# A nanobody against a Chimaeribacter DUF4440 protein

The surface this nanobody covers on its target, a DUF4440 domain-containing protein from Chimaeribacter, spans helices, strands and the loops between them. It mixes aromatic and aliphatic side chains with polar and charged ones. All structures and changes in binding described here come from computation, not experiment.

Target sequence: MQKELARRAERSVMDIHDTIQQIYTLPIDDAQNRVAELMSQFRPDFRMLTSQGSWLSYGQVKRFFKNSAGVQPGLRIEISQCETLAIEGSLVAIRYRETHHAKGAATQRVSVAMIDVSTQPARWRYLQERTFNT

Starting nanobody: QVQLQESGGGLVQAGGSLRLSCAGSGRLSRYPAIAWFRQAPGKEREFVSSILSSDDTTVYRDSVKGRFTIARDNAANAVYLQMNSLKPEDTAVYYCAALDTDEPVLYWGQGTQVTVSS

Folding the sequences together gives this model.
């Protein structure tokens, strides 16, 4: 049923960002252990388009999170405004807002992800982000 | 994007001190964190220390706690790594990095060599 596929995609958005928050905030050794958990939620052919127009591969994302482990204690990530845009088979396109809260400051981005929900965990195929300057 | 340049490396005897500096072409405080990494020959690059722009919270690798101190000077637009009680295992190229979580990338400096002789 399409509503269940949409629910799985939204759950995946929440779960991935909980894991990312843990990677940033846990003590370094614990955070490093969470990188493998994060990467199991991406397809090996995953690609991301950044706000700056750069393409990142699965391996580049993995390296980034390995280097970011434990470097932002106190960061909180909030997901809001999830909207399913399309469903084709088990592939769900979903839009969401991501807010990073650090002491006294917040930054926001809006993203579109394409998530394959045929497996557990779901696996991300594509991500495109746009960062808000104001 | 920021360009980073490290300085202050050199040769020092065990027990000695060095102060590394990281200068940026743009404001370092706009990045959520500035970090130091190091890479010894034949090893993977490893995290050493970081400082948050939001409140100057610091993080240290366990093996350097109590010996290394990271500090930010916003007026000088610089981040420093004071390294005391240096040991031969601290020998590495030290890299400054700016963490940009809006783009999942780190911007790396060119590195500065630190060599600790026994």
């Amino acid at each position: 049923m399409q509503k269940e596929l949409a629910r799985r995609a939204e759950r995946s958005v929440m779960d991935i960002h909980d894991t990312i928050q843990q990677i940033y905030t846990l003590p370094i050794d614990d955070a490093q252990n969470r990188v493998a958990e994060l990467m199991s939620q991406f397809r090996p052919d995953f690609r991301m388009l950044t706000s700056q127009g750069s393409w990142l591969s699965y391996g580049q994302v993995k390296r980034f999170f390995k280097n970011s482990a434990g470097v932002q204690p106190g960061l909180r990530i909030e997901i809001s405004q999830c909207e399913t845009l399309a469903i084709e088979g088990s592939l769900v396109a979903i839009r969401y807002r991501e807010t990073h809260h650090a002491k006294g400051a917040a930054t926001q981005r809006v993203s579109v992800a394409m998530i394959d929900v045929s497996t557990q965990p779901a696996r991300w195929r594509y991500l495109q982000e746009r960062t808000f300057n104001t | 994007q920021v360009q980073l340049q490290e300085s202050g490396g050199g040769l020092v005897q065990a027990g000695g001190s060095l102060r590394l500096s990281c200068a940026g072409s743009g404001r370092l405080s706009r990045y959520p964190a500035i970090a130091w990494f190091r890479q010894a020959p034949g090893k993977e690059r490893e995290f050493v220390s970081s400082i948050l722009s939001s409140d100057d919270t610091t993080v240290y690798r366990d093996s350097v706690k109590g010996r290394f101190t990271i500090a930010r000077d916003n007026a000088a637009n610089a981040v420093y790594l004071q390294m005391n009680s240096l040991k031969p295992e601290d020998t590495a190229v030290y890299y400054c990095a700016a963490l940009d979580t809006d783009e999942p990338v780190l911007y790396w400096g060119q590195g500065t060599q630190v060599t600790v002789s026994s």

Residues are numbered sequentially along each chain, not by an antibody scheme. Each round makes one edit to the reference, the best binder so far.

## CDR2 and CDR1 beside the target's loops

Problem: What does p.Thr57Trp do to predicted affinity?

Solution: It reduces it sharply. Thr57 in the binder's CDR2 only grazes target Pro73, and with tryptophan the binder cannot be placed reliably. The large ring may not fit here, though no contacts are available to confirm that.

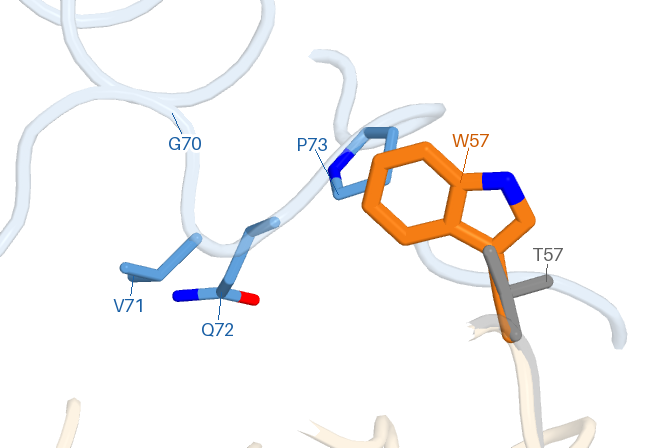
The edit p.Thr57Trp laid onto the reference pose, with the old side chain gray, the new one orange, and target Gly70, Val71, Gln72 and Pro73 blue. Here and below, any dashes link polar atoms that lie close in one sampled model; the description keeps to bonds found in a majority of the models.

Problem: Is p.Ser54His likely to strengthen binding?

Solution: No, it is probably neutral, and the reference stays. Serine and histidine at this CDR2 position both just brush target Ala102 and Lys103, so the larger side chain appears to add nothing.

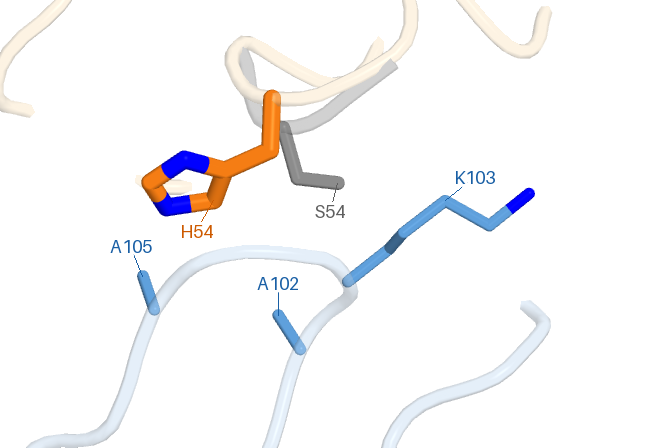
The edit p.Ser54His beside target Ala102, Lys103 and Ala105.

Problem: Would p.Pro32Tyr be expected to bind any differently from the reference?

Solution: Yes, far more weakly. Pro32 in CDR1 makes only glancing contact with target Gln72, and the variant has no dependable pose. Proline's rigidity may shape the loop, or tyrosine may be too large.

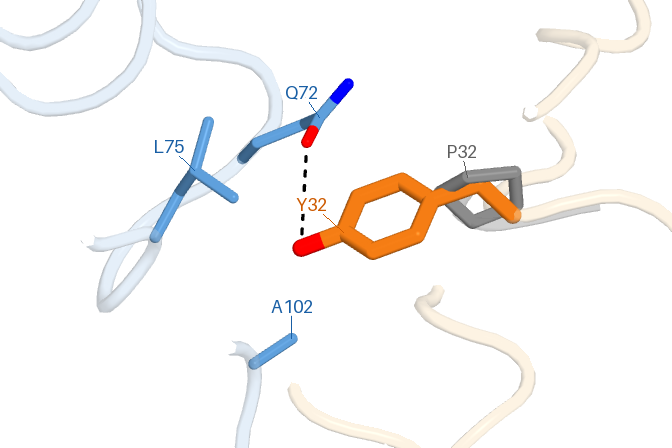
The edit p.Pro32Tyr near target Gln72, Leu75 and Ala102.

## CDR3 and CDR2 around target Phe64 and Val71

Problem: Is p.Pro104Lys tolerated without loss of affinity?

Solution: No, much of the predicted affinity is lost. Pro104 in CDR3 rests against target Met48, Leu56 and Phe64, whereas the lysine variant finds no convincing placement. Burying a positive charge in this hydrophobic patch is probably costly.

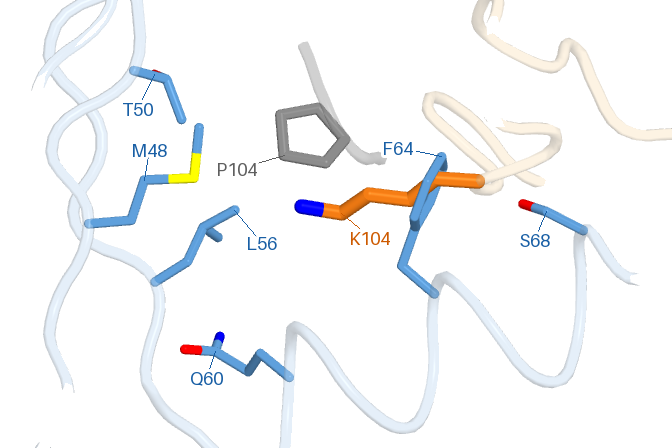
The edit p.Pro104Lys laid onto the reference pose, near target Met48, Leu56 and Phe64.

Problem: Does p.Leu106Asn retain, exceed or fall short of the reference's binding?

Solution: It is predicted to fall short. Binder Leu106 lies against target Phe64 and Asn67, and asparagine keeps only Phe64. Nearby, binder Leu99 trades target Phe64 and Gln72 for Val71. A smaller, polar side chain seems to cover this helix less well.

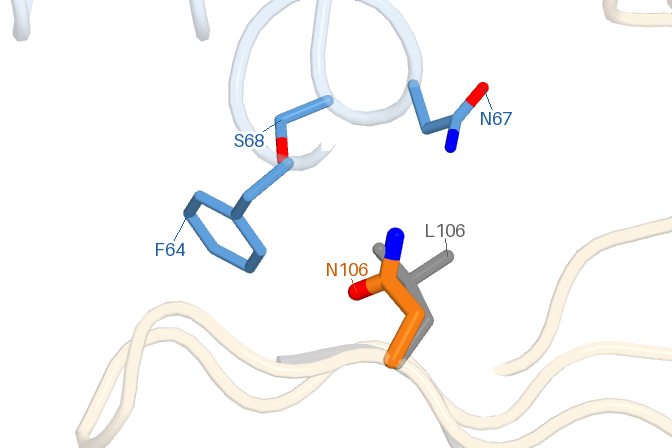
The edit p.Leu106Asn with target Phe64, Asn67 and Ser68.

Problem: Can the p.Leu52Tyr variant out-bind the reference?

Solution: No, its computed binding falls far short. Leu52 in CDR2 sits against target Gln72 and Pro73, but tyrosine leaves the pose uncertain. A rigid ring may be hard to accommodate along this loop.

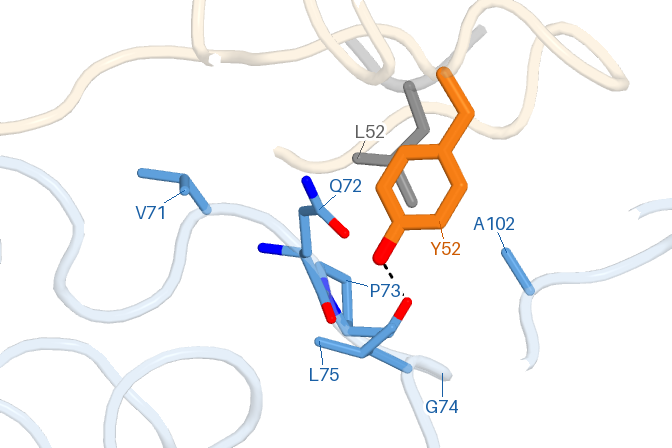
The edit p.Leu52Tyr beside target Val71 through Leu75 and Ala102.

Problem: How does p.Pro104Trp affect affinity for the target?

Solution: It greatly reduces predicted affinity. No trustworthy arrangement replaces the proline's contacts with target Met48, Leu56 and Phe64. Hydrophobic character alone is apparently not enough, and the double ring may be the wrong size or shape.

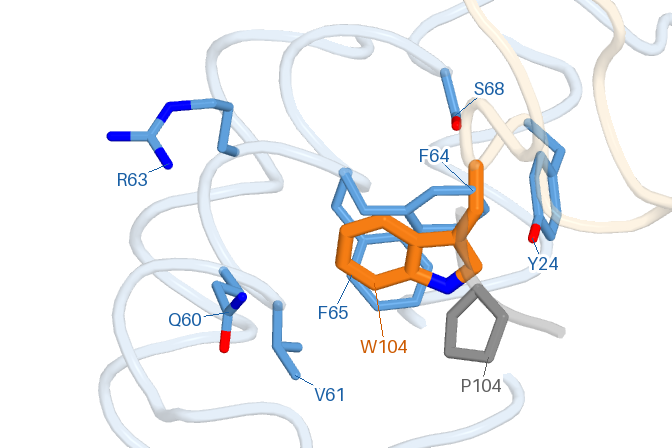
The edit p.Pro104Trp laid onto the reference pose, near target Tyr24, Phe64 and Phe65.

Problem: Is stronger binding likely with p.Ser50Val?

Solution: No, binding is expected to be much weaker. Ser50 in CDR2 lightly touches target Val71. Valine might seem a natural partner, yet the variant cannot be positioned with confidence. Its branch may crowd the site, or the serine hydroxyl may matter.

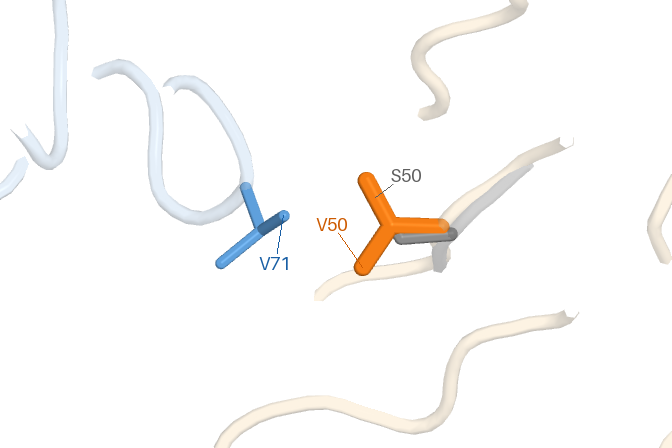
The edit p.Ser50Val laid onto the reference pose, beside target Val71.

Problem: Would p.Leu99Arg change how well the binder holds the target?

Solution: Yes, modelled binding is weaker. Leu99 in CDR3 contacts target Phe64 and Gln72, while arginine meets Val71 and hydrogen-bonds to Ser68. Binder Thr101 also loses its backbone hydrogen bond to target Arg109, and binder Leu52 loses target Pro73. The new bond apparently does not repay these losses.

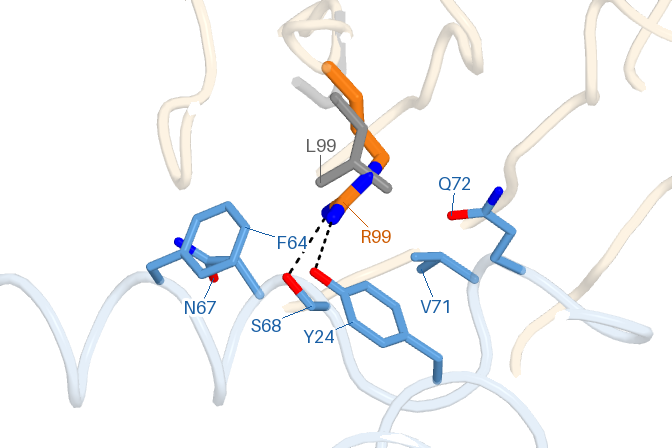
The edit p.Leu99Arg among target Phe64, Ser68, Val71 and Gln72.

## The target loop from Val71 to Gly74

Problem: Can the binder take p.Leu52Glu without losing affinity?

Solution: Yes, and predicted affinity even improves, so this variant becomes the reference. Glutamate keeps leucine's contacts with target Gln72 and Pro73 and adds a hydrogen bond to the backbone of Gly74. Binder Ser54 settles against target Ala102, while binder Val59 and Leu99 lose target Ile28 and Gln72, respectively. A slim, flexible chain with a polar tip seems to suit this loop better than leucine or tyrosine.

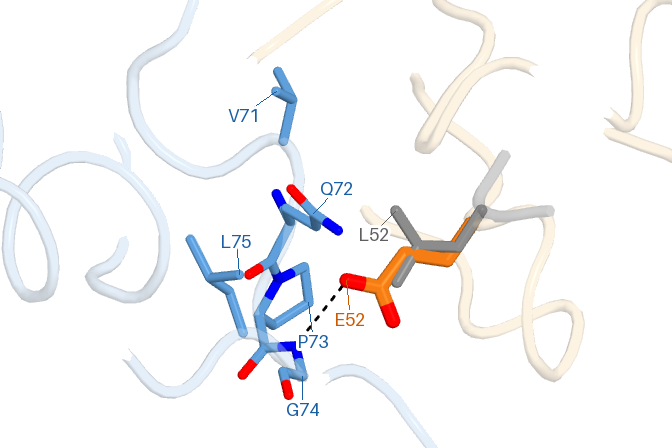
The edit p.Leu52Glu alongside target Val71 through Leu75.

Problem: Does p.Ala33Met match, exceed or fall below the binding of the Glu52 reference?

Solution: It falls below in the prediction. Ala33 in CDR1 scarcely reaches target Val71, and methionine makes full contact. Binder Ser50 gains a hydrogen bond to that valine's backbone, while binder Ser54 loses target Ala102. These contacts do not readily explain the decline.

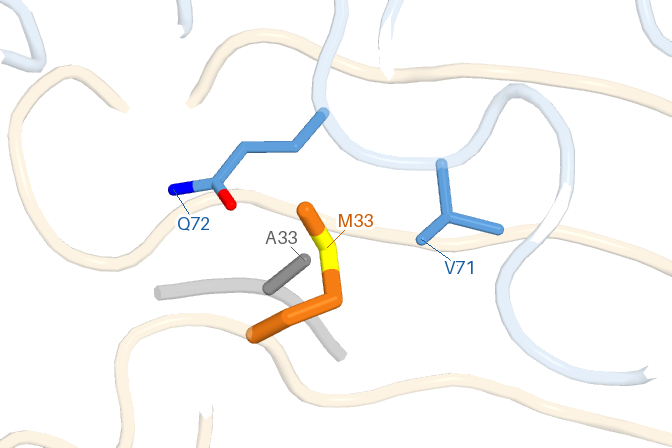
The edit p.Ala33Met near target Val71 and Gln72.

## CDR3 against the helices and strands

Problem: Can p.Asp100Asn bind more tightly than the reference?

Solution: No, it is predicted to bind far less well. Binder Asp100 skims target Phe64, and asparagine has no lasting target contact. Target Tyr24 loses binder Thr101 and gains binder Leu99. The aspartate's charge may help hold CDR3 in shape, since its direct contact seems too slight to explain the loss.

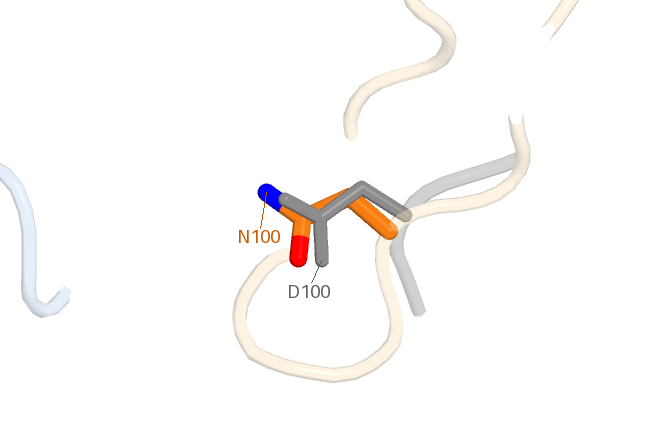
The edit p.Asp100Asn, with no target residue close enough to be drawn.

Problem: What does p.Leu106Trp do to predicted affinity?

Solution: It raises it, and Trp106 joins Glu52 in the reference. Tryptophan keeps target Phe64 and Asn67, extends to Ser68 and Val71, and hydrogen-bonds to Ser68. Elsewhere, binder Pro32, Thr57 and Val59 pick up target Gln72, Pro73 and Ile28, respectively. Together with the asparagine result, this suggests that the helix favors a broad ring that can also donate a hydrogen bond.

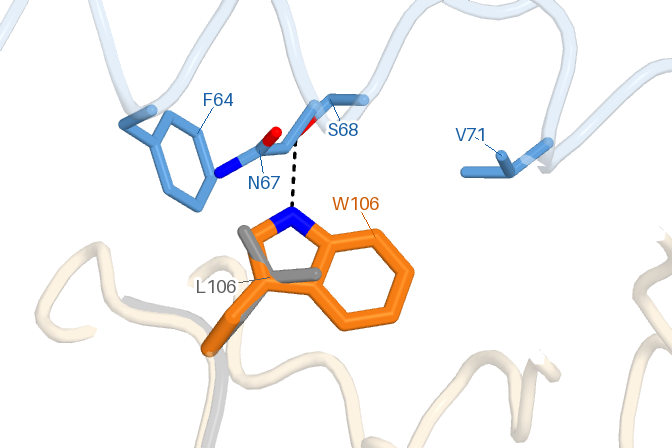
The edit p.Leu106Trp with target Phe64, Asn67, Ser68 and Val71.

Problem: Is p.Pro104Tyr likely to strengthen binding?

Solution: Yes, stronger binding is predicted, and the edit is carried forward. Tyrosine preserves proline's contacts with target Met48, Leu56 and Phe64, adds Phe65 and Glu129, and hydrogen-bonds to Arg109 and Glu129. Its ring plausibly fills the hydrophobic patch while its hydroxyl reaches polar partners, a combination neither lysine nor tryptophan offers in the same geometry. Those two were tried before Glu52 and Trp106 were present, however, so the comparison is imperfect.

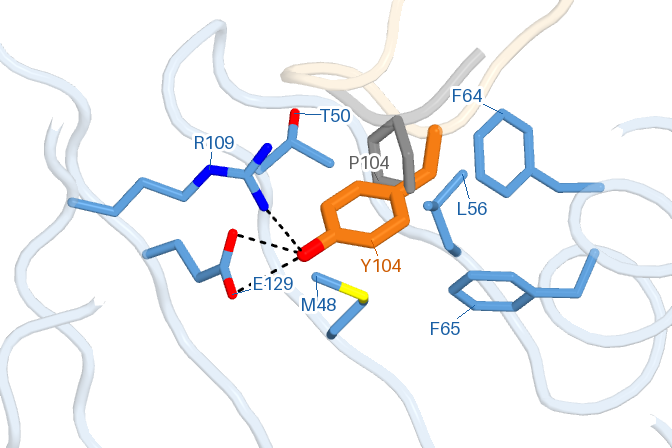
The edit p.Pro104Tyr among target Met48, Leu56, Phe64, Phe65, Arg109 and Glu129.

Problem: Would p.Leu99Phe bind any differently from the reference?

Solution: Yes, more weakly, as computed. In this reference, binder Leu99 touches target Phe64 and Gln72. Phenylalanine keeps both and adds Tyr24, Ser68 and Val71, but binder Ser50 loses target Val71 and binder Glu52 loses target Pro73. As with arginine, extra bulk here may unsettle neighboring contacts.

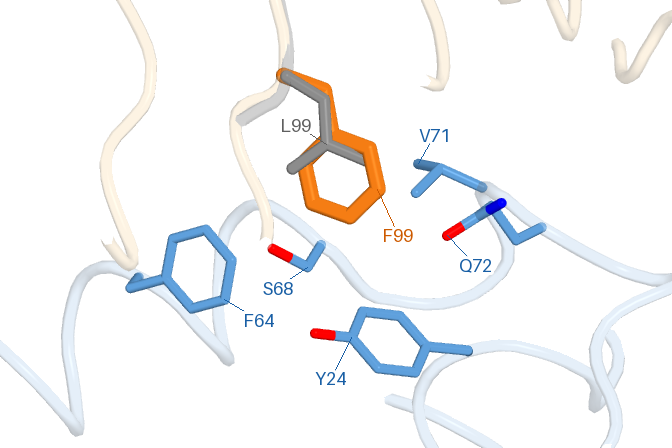
The edit p.Leu99Phe among target Tyr24, Phe64, Ser68, Val71 and Gln72.

Problem: Is p.Asp102Thr tolerated without loss of affinity?

Solution: Yes, predicted affinity is about unchanged, and the reference keeps Asp102. Threonine still touches target Thr131 but gives up the salt bridge to target Arg109. That bridge seems to contribute little net benefit.

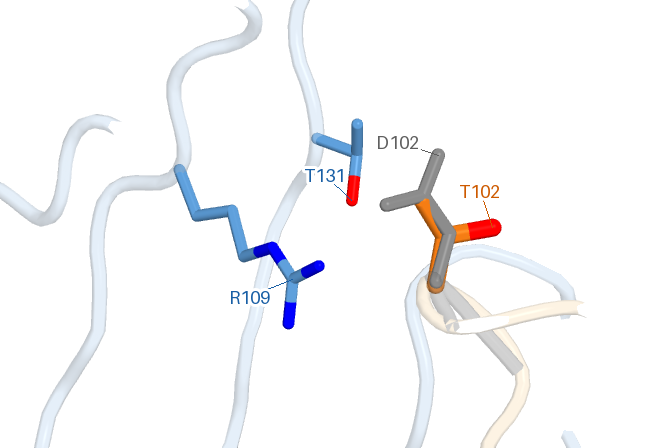
The edit p.Asp102Thr beside target Arg109 and Thr131.

## The whole interface

The best design carries p.Leu52Glu/p.Pro104Tyr/p.Leu106Trp. It is predicted to bind far better than the starting nanobody, and its interface is modelled with confidence.

Final nanobody: QVQLQESGGGLVQAGGSLRLSCAGSGRLSRYPAIAWFRQAPGKEREFVSSIESSDDTTVYRDSVKGRFTIARDNAANAVYLQMNSLKPEDTAVYYCAALDTDEYVWYWGQGTQVTVSS

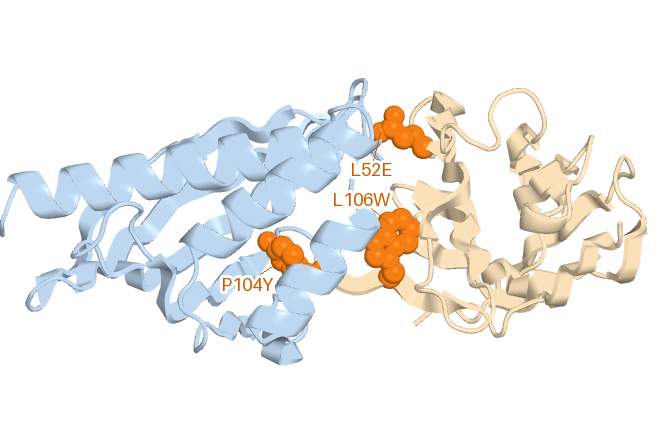
The final complex, with the target pale blue, the binder pale orange and the side chains that differ from the start as orange spheres.

The predictions favor CDR3 aromatics that both pack and form hydrogen bonds. Binder Tyr104 covers the target's hydrophobic patch and reaches Arg109 and Glu129, while binder Trp106 lies along the helix from target Phe64 to Ser68. In CDR2, they favor glutamate at position 52 against target Gln72 and Pro73, although its bond to Gly74 is absent from the final model and so is an uncertain explanation.

Binder Thr101 and Glu103 supply further hydrogen bonds, and framework Phe37, Phe47 and Trp108 add packing, though no round tests them. Binder Asp62 lies near target Asp29, a possible repulsion that is also untested. Binder positions 54 and 102 each accept a substitution without predicted gain.

The predictions favor keeping binder Leu99, along with Pro32, Ala33, Ser50, Thr57 and Asp100, five residues that start with little target contact. They disfavor lysine or tryptophan at 104, asparagine at 106, tyrosine at 52, and bulk at 99 that gains contacts at its neighbors' expense.